Student: The target is an RNA polymerase alpha subunit C-terminal domain-containing protein from Candidatus Ryanbacteria, possibly just one domain of it.

Target sequence: MSYEKYILRLILEIPLSEFDGDMRMPTRLETSMRVANVHTLREIFTQYQNQAALLSATQVGKKTVRDFVAILMELEKRHGVRFDWLEHPKT

Starting nanobody: QVQLQESGGGLVQAGGSLRLSCAASGSSSRISIMGWYRQAPGKLRELVAAIQLFGSTAYADSVKGRFTISRDNAKNTVYLQMNSLKAEDTAVYYCNARRTRRSDYAEYWGQGTQVTVSS

A model of the two together, with the target as the first chain:
Amino acid sequence: MSYEKYILRLILEIPLSEFDGDMRMPTRLETSMRVANVHTLREIFTQYQNQAALLSATQVGKKTVRDFVAILMELEKRHGVRFDWLEHPKT
Amino acid sequence: QVQLQESGGGLVQAGGSLRLSCAASGSSSRISIMGWYRQAPGKLRELVAAIQLFGSTAYADSVKGRFTISRDNAKNTVYLQMNSLKAEDTAVYYCNARRTRRSDYAEYWGQGTQVTVSS
């Protein structure tokens, strides 16, 4: 399966606040990340190496992480990219 | 709907330069990523270069150092400056645009512009 590695790099650098509409990041995540001076997906993935680590962030609970994961999965589908931070079913 | 119009293709000698432009029109929120793909006869379409709204860029290894992508966000226009052209750069070049909204998905393609590099 071929994935768009170059497009992935660009998506990782989009400010979290620029995702809008159905792809808008959960408000609690945006607030927590802004306080932590984290502004992009790359920075989230660097500072929080997995979902368990992200749960430790202030104001970030299980629902917030679930909603974030759903957004990431939709980004993968739309853009043909794969986030190593997500666990994917083996094929 | 977003519509993409490429321009700037043509015939050029090896070692020469061309500048491609792609203007996006139609109703739109901001376009997150714009870029260029190319396809030669009998080959798969491949990414050439892409640029996101705030200036980050990506280039295929085969064009790094020779091609430069830029964008004018006020005009929703992307440019590809192609220098040191080689015969292997001969292809139809397609403009591509991507938005991050689900309801306004998705990926838009231009009709293509031919670039032919002669030896």

Where is the site?

Tutor: It spans helices bearing the target's Tyr6, Ile7, Leu10, Arg78 and His79, and loops bearing Glu4, Glu18, Phe19, Asp20 and Asp22. Numbering is sequential along each chain, not an antibody scheme. All structures and effects on binding here come from computation, not experiment.

Student: The first trial makes R30K and D104A in the binder. Arg30, in CDR1, forms a salt bridge with target Glu18; Asp104, in CDR3, has no steady contact. What happens?

Tutor: The pair is predicted to destabilize the complex greatly. No reliable pose emerges, so contacts cannot say which edit is responsible.

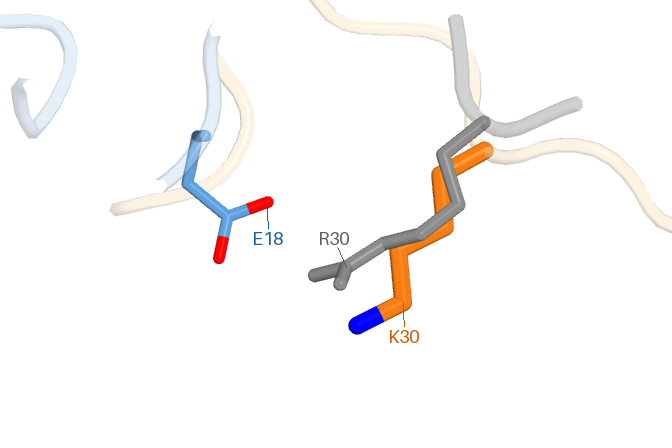
R30K beside target Glu18, with the old side chain gray, the new one orange and target residues blue. Only one of the repeated predictions is pictured each time, with dashes for its possible hydrogen bonds; some don't hold up in repeat predictions, and the text doesn't count them.

Student: What about Q52N with Y105G? Gln52, in CDR2, touches target Leu10 and hydrogen-bonds to Glu13's backbone. Tyr105, in CDR3, rests on target Arg78 and bonds to its backbone.

Tutor: They are predicted to destabilize the complex. The shorter Asn52 bonds to Leu10's backbone instead, Gly105 makes no lasting contact, and polar links to target Glu4 disappear. Any of these changes could contribute.

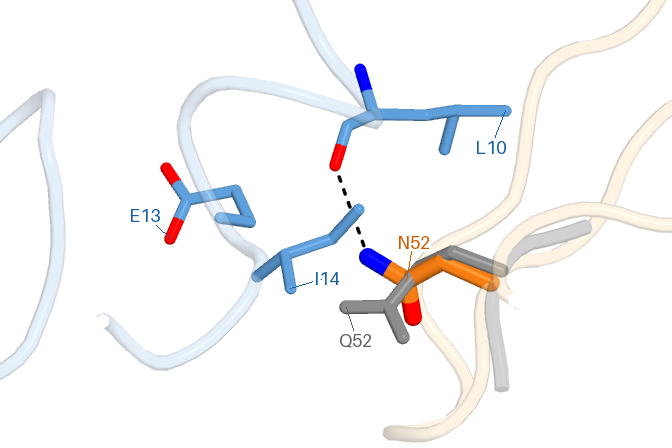
Q52N with target Leu10, Glu13 and Ile14.

Student: And I33L with T57P? Ile33, in CDR1, sits against target Ile7 and Leu10, while Thr57, in CDR2, grazes Leu10.

Tutor: Strong destabilization is predicted, with no dependable pose. Leucine's different branching or proline's restricted backbone might be at fault.

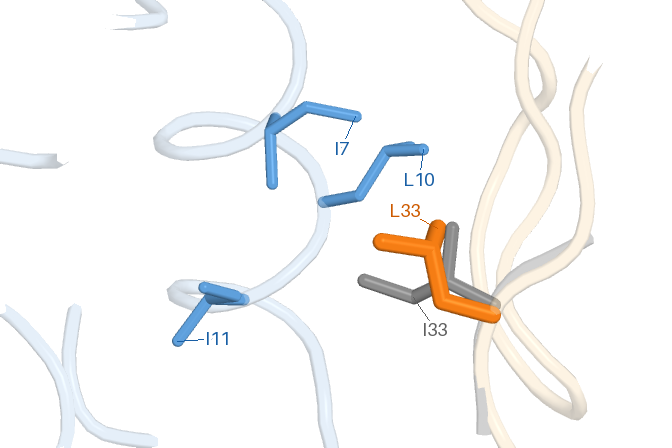
I33L laid onto the earlier design's pose, with target Ile7, Leu10 and Ile11.

Student: Next come R30N and S56T. Arg30 pairs with target Glu18, and Ser56, in CDR2, brushes target Leu10 and Glu13.

Tutor: These are predicted to destabilize the complex severely, leaving its pose uncertain. Asparagine cannot form a salt bridge, which may matter, but it isn't tested alone.

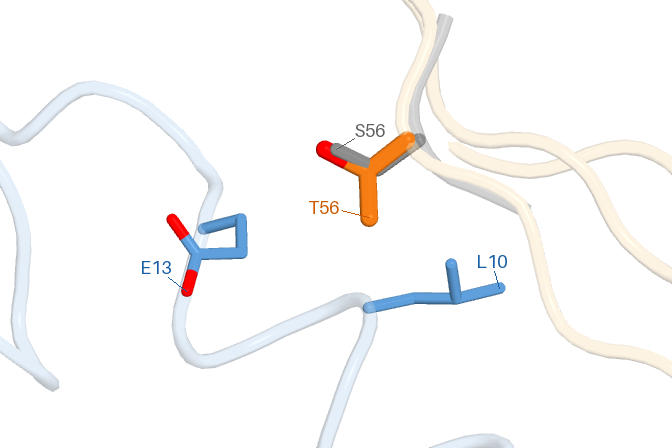
S56T with target Leu10 and Glu13.

Student: Suppose R30K, at that Glu18 bridge, comes with E107Q, where CDR3's Glu107 has no regular contact?

Tutor: This combination is predicted to stabilize the complex and becomes the running best. Lys30 makes no steady contact, but Gln107 hydrogen-bonds to target Arg78's backbone. The binder's Thr100 gains a backbone bond with target Asp20, and its Ala106 meets Arg78. CDR3 may be seated better. Since R30K is tolerated here, suspicion for the first trial shifts toward D104A.

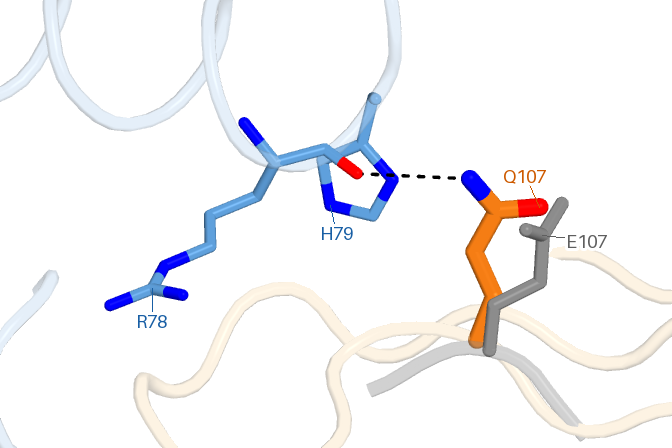
E107Q with target Arg78 and His79.

Student: On that design, how do S56T and A58E fare? Ser56 skims target Leu10, and Ala58, in CDR2, nestles against target Tyr6 and Leu10.

Tutor: They are predicted to destabilize the complex sharply, although Thr56 packs against Leu10 and Glu58 adds a salt bridge with target Arg9. Placing a charge against a hydrophobic patch may cost more than that bridge repays.

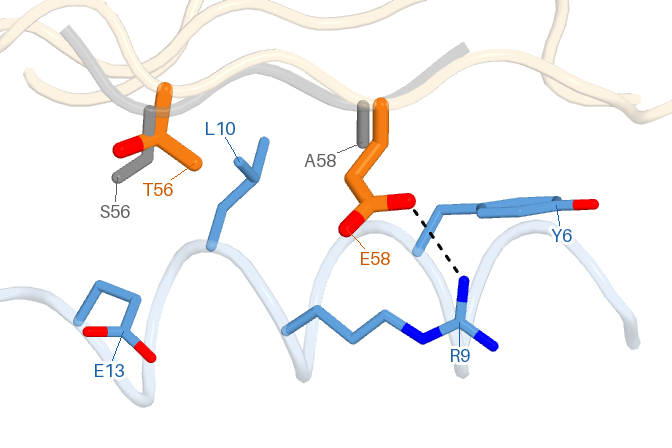
A58E and S56T with target Tyr6, Arg9, Leu10 and Glu13.

Student: What does I33L do alone, at its contact with target Ile7 and Leu10?

Tutor: It is predicted to destabilize the complex heavily, and again no trustworthy pose forms. Both side chains are hydrophobic and equal in size, so isoleucine's shape probably matters. This edit could account for the earlier result with T57P.

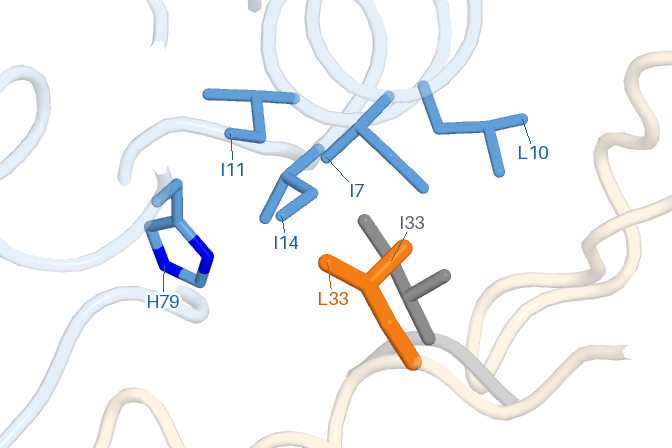
I33L with target Ile7, Leu10, Ile11, Ile14 and His79.

Student: And S56V with R101K? Ser56 lightly touches target Leu10; Arg101, in CDR3, lies against target Asp20.

Tutor: The prediction is that they destabilize the complex. Val56 packs against Leu10 and Glu13, and Lys101 still meets Asp20, so the contacts offer no clear explanation.

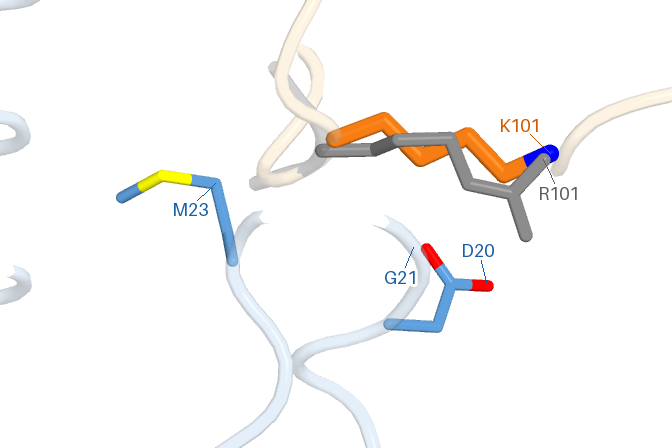
R101K with target Asp20, Gly21 and Met23.

Student: Take T100L with Y105E. Thr100 touches target Phe19 and shares a backbone bond with Asp20, while Tyr105 now has no steady contact.

Tutor: Together they are predicted to stabilize the complex, and both enter the running best. Leu100 keeps the Phe19 contact without the Asp20 bond, and Glu105 just grazes target Arg78. Gln107 loses its bond, but the backbones of binder Arg101 and Arg102 gain bonds to target Arg78 and Asp22, respectively. Leucine plausibly suits the nonpolar surroundings, though neither edit is isolated.

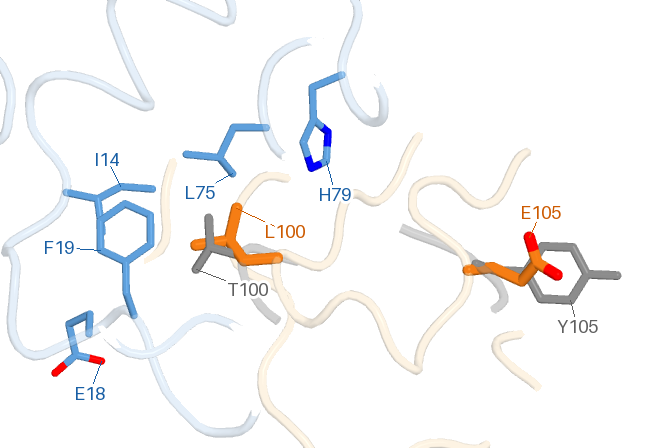
T100L and Y105E with target Ile14, Glu18, Phe19, Leu75 and His79.

Student: What of R99Y and R102Y in CDR3? Arg99's backbone bonds to target His79. Arg102 bonds to target Asp22 and Arg78 and also touches Met23 and Glu74.

Tutor: The complex is predicted to be about equally stable, so the running best stands. Tyr99 keeps the backbone bond, while Tyr102 only rests on Asp22. New packing of binder Leu100 against target Ile11 and Ile14 may offset the losses.

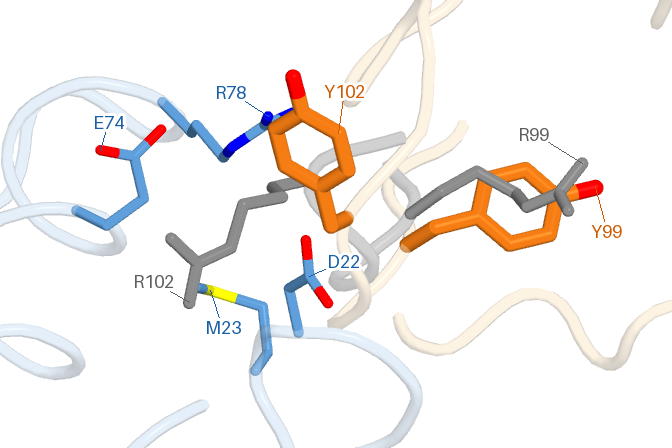
R102Y and R99Y with target Asp22, Met23, Glu74 and Arg78.

Student: How about L53R? Leu53, in CDR2, hardly reaches target Glu18.

Tutor: This single edit is predicted to stabilize the complex and joins the running best. Arg53 forms a salt bridge with Glu18, and binder Leu100 gains contact with target Ile14. A long, positive side chain likely suits this acidic neighbor better than a hydrophobic one.

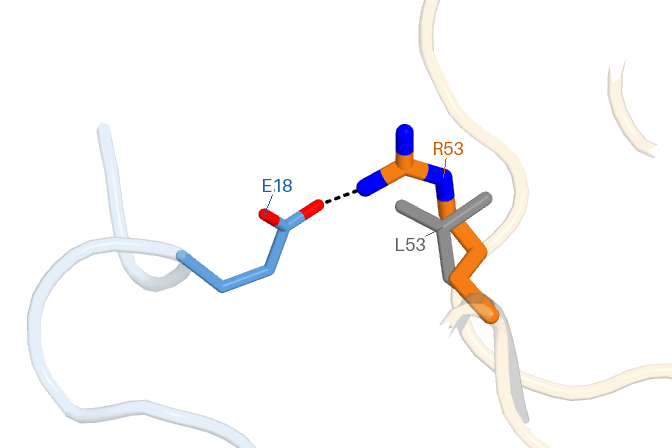
L53R with target Glu18.

Student: Then L100E with R102I? Leu100 lies against target Ile14 and Phe19. Arg102 bonds to target Asp22 and Arg78 and touches Met23 and Glu74.

Tutor: A large destabilization is predicted, without a credible pose. Glutamate would put a charge among nonpolar residues, and isoleucine lacks arginine's reach; either could hurt.

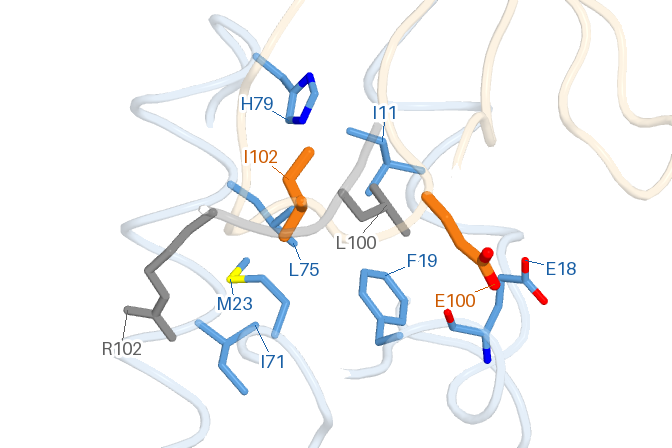
R102I and L100E laid onto the earlier design's pose, with target residues including Phe19, Met23 and Leu75.

Student: And F54W with R102Y? Phe54, in CDR2, covers target Pro15 and Glu18, and Arg102 has those same contacts.

Tutor: They are predicted to destabilize the complex. Trp54 keeps both partners and Tyr102 keeps the backbone bonds, but binder Lys30 loses a bridge to Glu18 that it makes in the running best. The larger ring might disturb that corner, though the tyrosine could share responsibility.

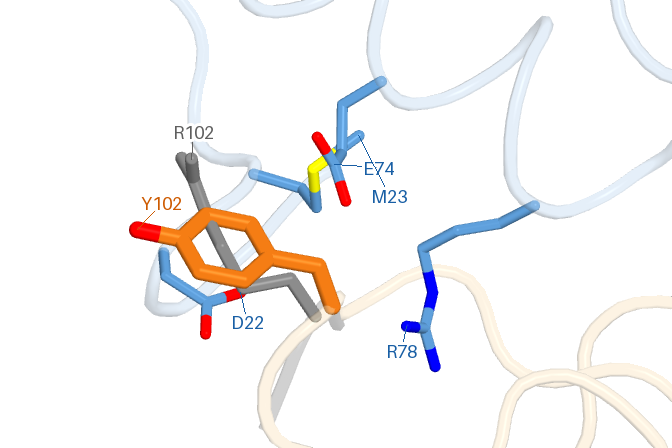
R102Y with target Asp22, Met23, Glu74 and Arg78.

Student: What if L100R comes with R102G, replacing the leucine on target Ile14 and Phe19 and the arginine by target Asp22 and Arg78?

Tutor: That is predicted to destabilize the complex markedly, and no pose is convincing. Both charges tried at position 100 may clash with its hydrophobic setting, but each comes with an edit at 102, and glycine could loosen the loop.

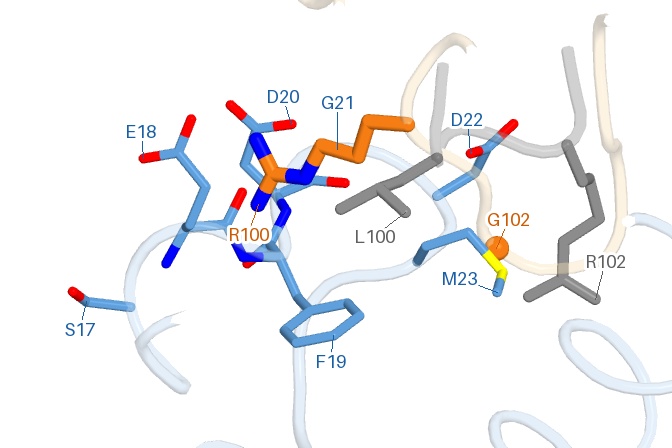
L100R and R102G laid onto the earlier design's pose, with the target stretch from Ser17 to Met23.

Student: What about S56T alone, where serine brushes target Leu10 and Glu13?

Tutor: Predicted stability is essentially unchanged, and serine stays. Thr56 packs against both residues to no evident benefit. This points to R30N and A58E as the likelier causes in its earlier pairings, although the backgrounds differ.

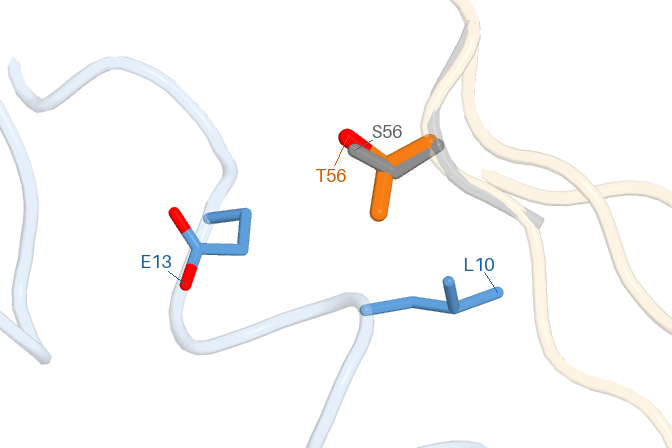
S56T with target Leu10 and Glu13.

Student: And R53K, at the salt bridge with target Glu18?

Tutor: Lysine is predicted to destabilize the complex. It keeps the bridge, but binder Lys30 loses its own and framework Leu47 leaves target Ile7, despite some gains in CDR3. Arginine's broader charged group may organize the contacts around Glu18 better.

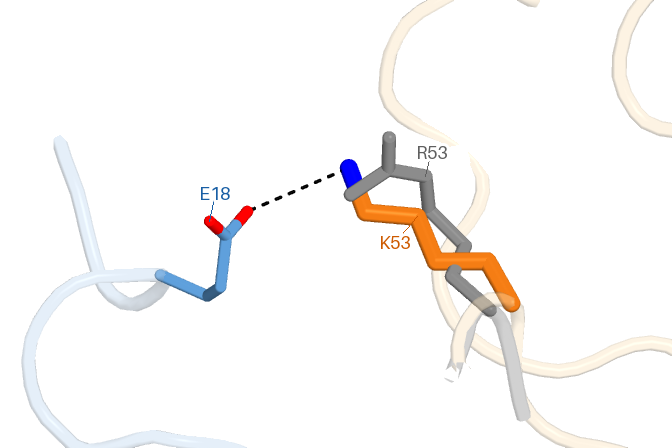
R53K with target Glu18.

Student: Consider that same R53K with R98K. Arg98, in CDR3, bridges to target Glu4, touches Ile7 and His79, and hydrogen-bonds to His79's side chain and backbone.

Tutor: This pair is also predicted to destabilize the complex. Lys53 still pairs with Glu18, while Lys30 does not. Lys98 retains only the packing, and framework Tyr37 loses Glu4. Lysine probably cannot span arginine's partners, but R53K alone could explain the outcome.

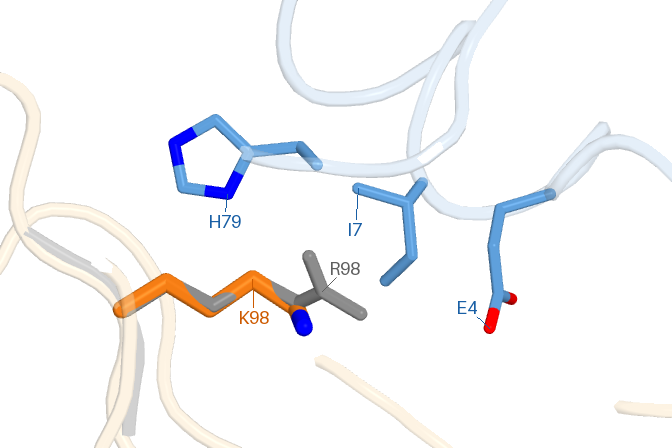
R98K with target Glu4, Ile7 and His79.

Student: Which design is best overall?

Tutor: The one carrying R30K, L53R, T100L, Y105E and E107Q. It is predicted to form a far more stable complex than the start, with a confidently modelled interface.

Its sequence: QVQLQESGGGLVQAGGSLRLSCAASGSSSKISIMGWYRQAPGKLRELVAAIQRFGSTAYADSVKGRFTISRDNAKNTVYLQMNSLKAEDTAVYYCNARRLRRSDEAQYWGQGTQVTVSS

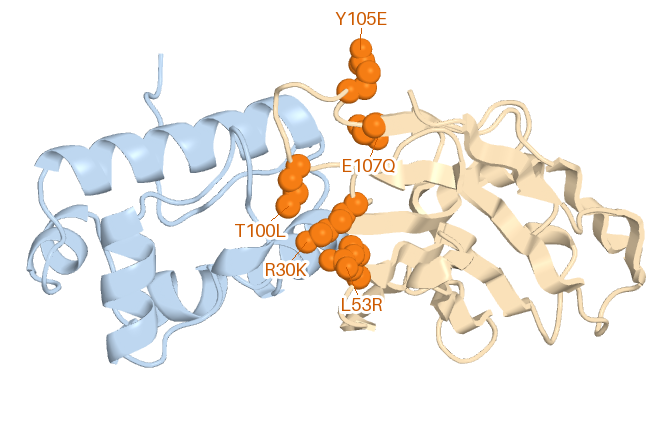
The final complex, with the target pale blue, the binder pale orange and side chains that differ from the start as orange spheres.

Student: So what does this target want from a binder?

Tutor: The predictions favor well-fitted nonpolar side chains on its hydrophobic surface: binder Ile33 on target Ile7 and Leu10, Leu47 and small Ala58 by Tyr6, Phe54 on Pro15, and Leu100 on Ile14 and Phe19.

Its acidic residues suit positive partners: binder Arg53 and Lys30 at target Glu18, Arg98 at Glu4 alongside Tyr37's hydrogen bond, and Arg101 at Asp20. CDR3's backbone adds bonds to target Asp22, Arg78 and His79.

The predictions most clearly discourage leucine at binder position 33 and lysine at 53. On the less certain evidence of paired edits, they also argue against charges at 58 or 100, asparagine at 30 and alanine at 104.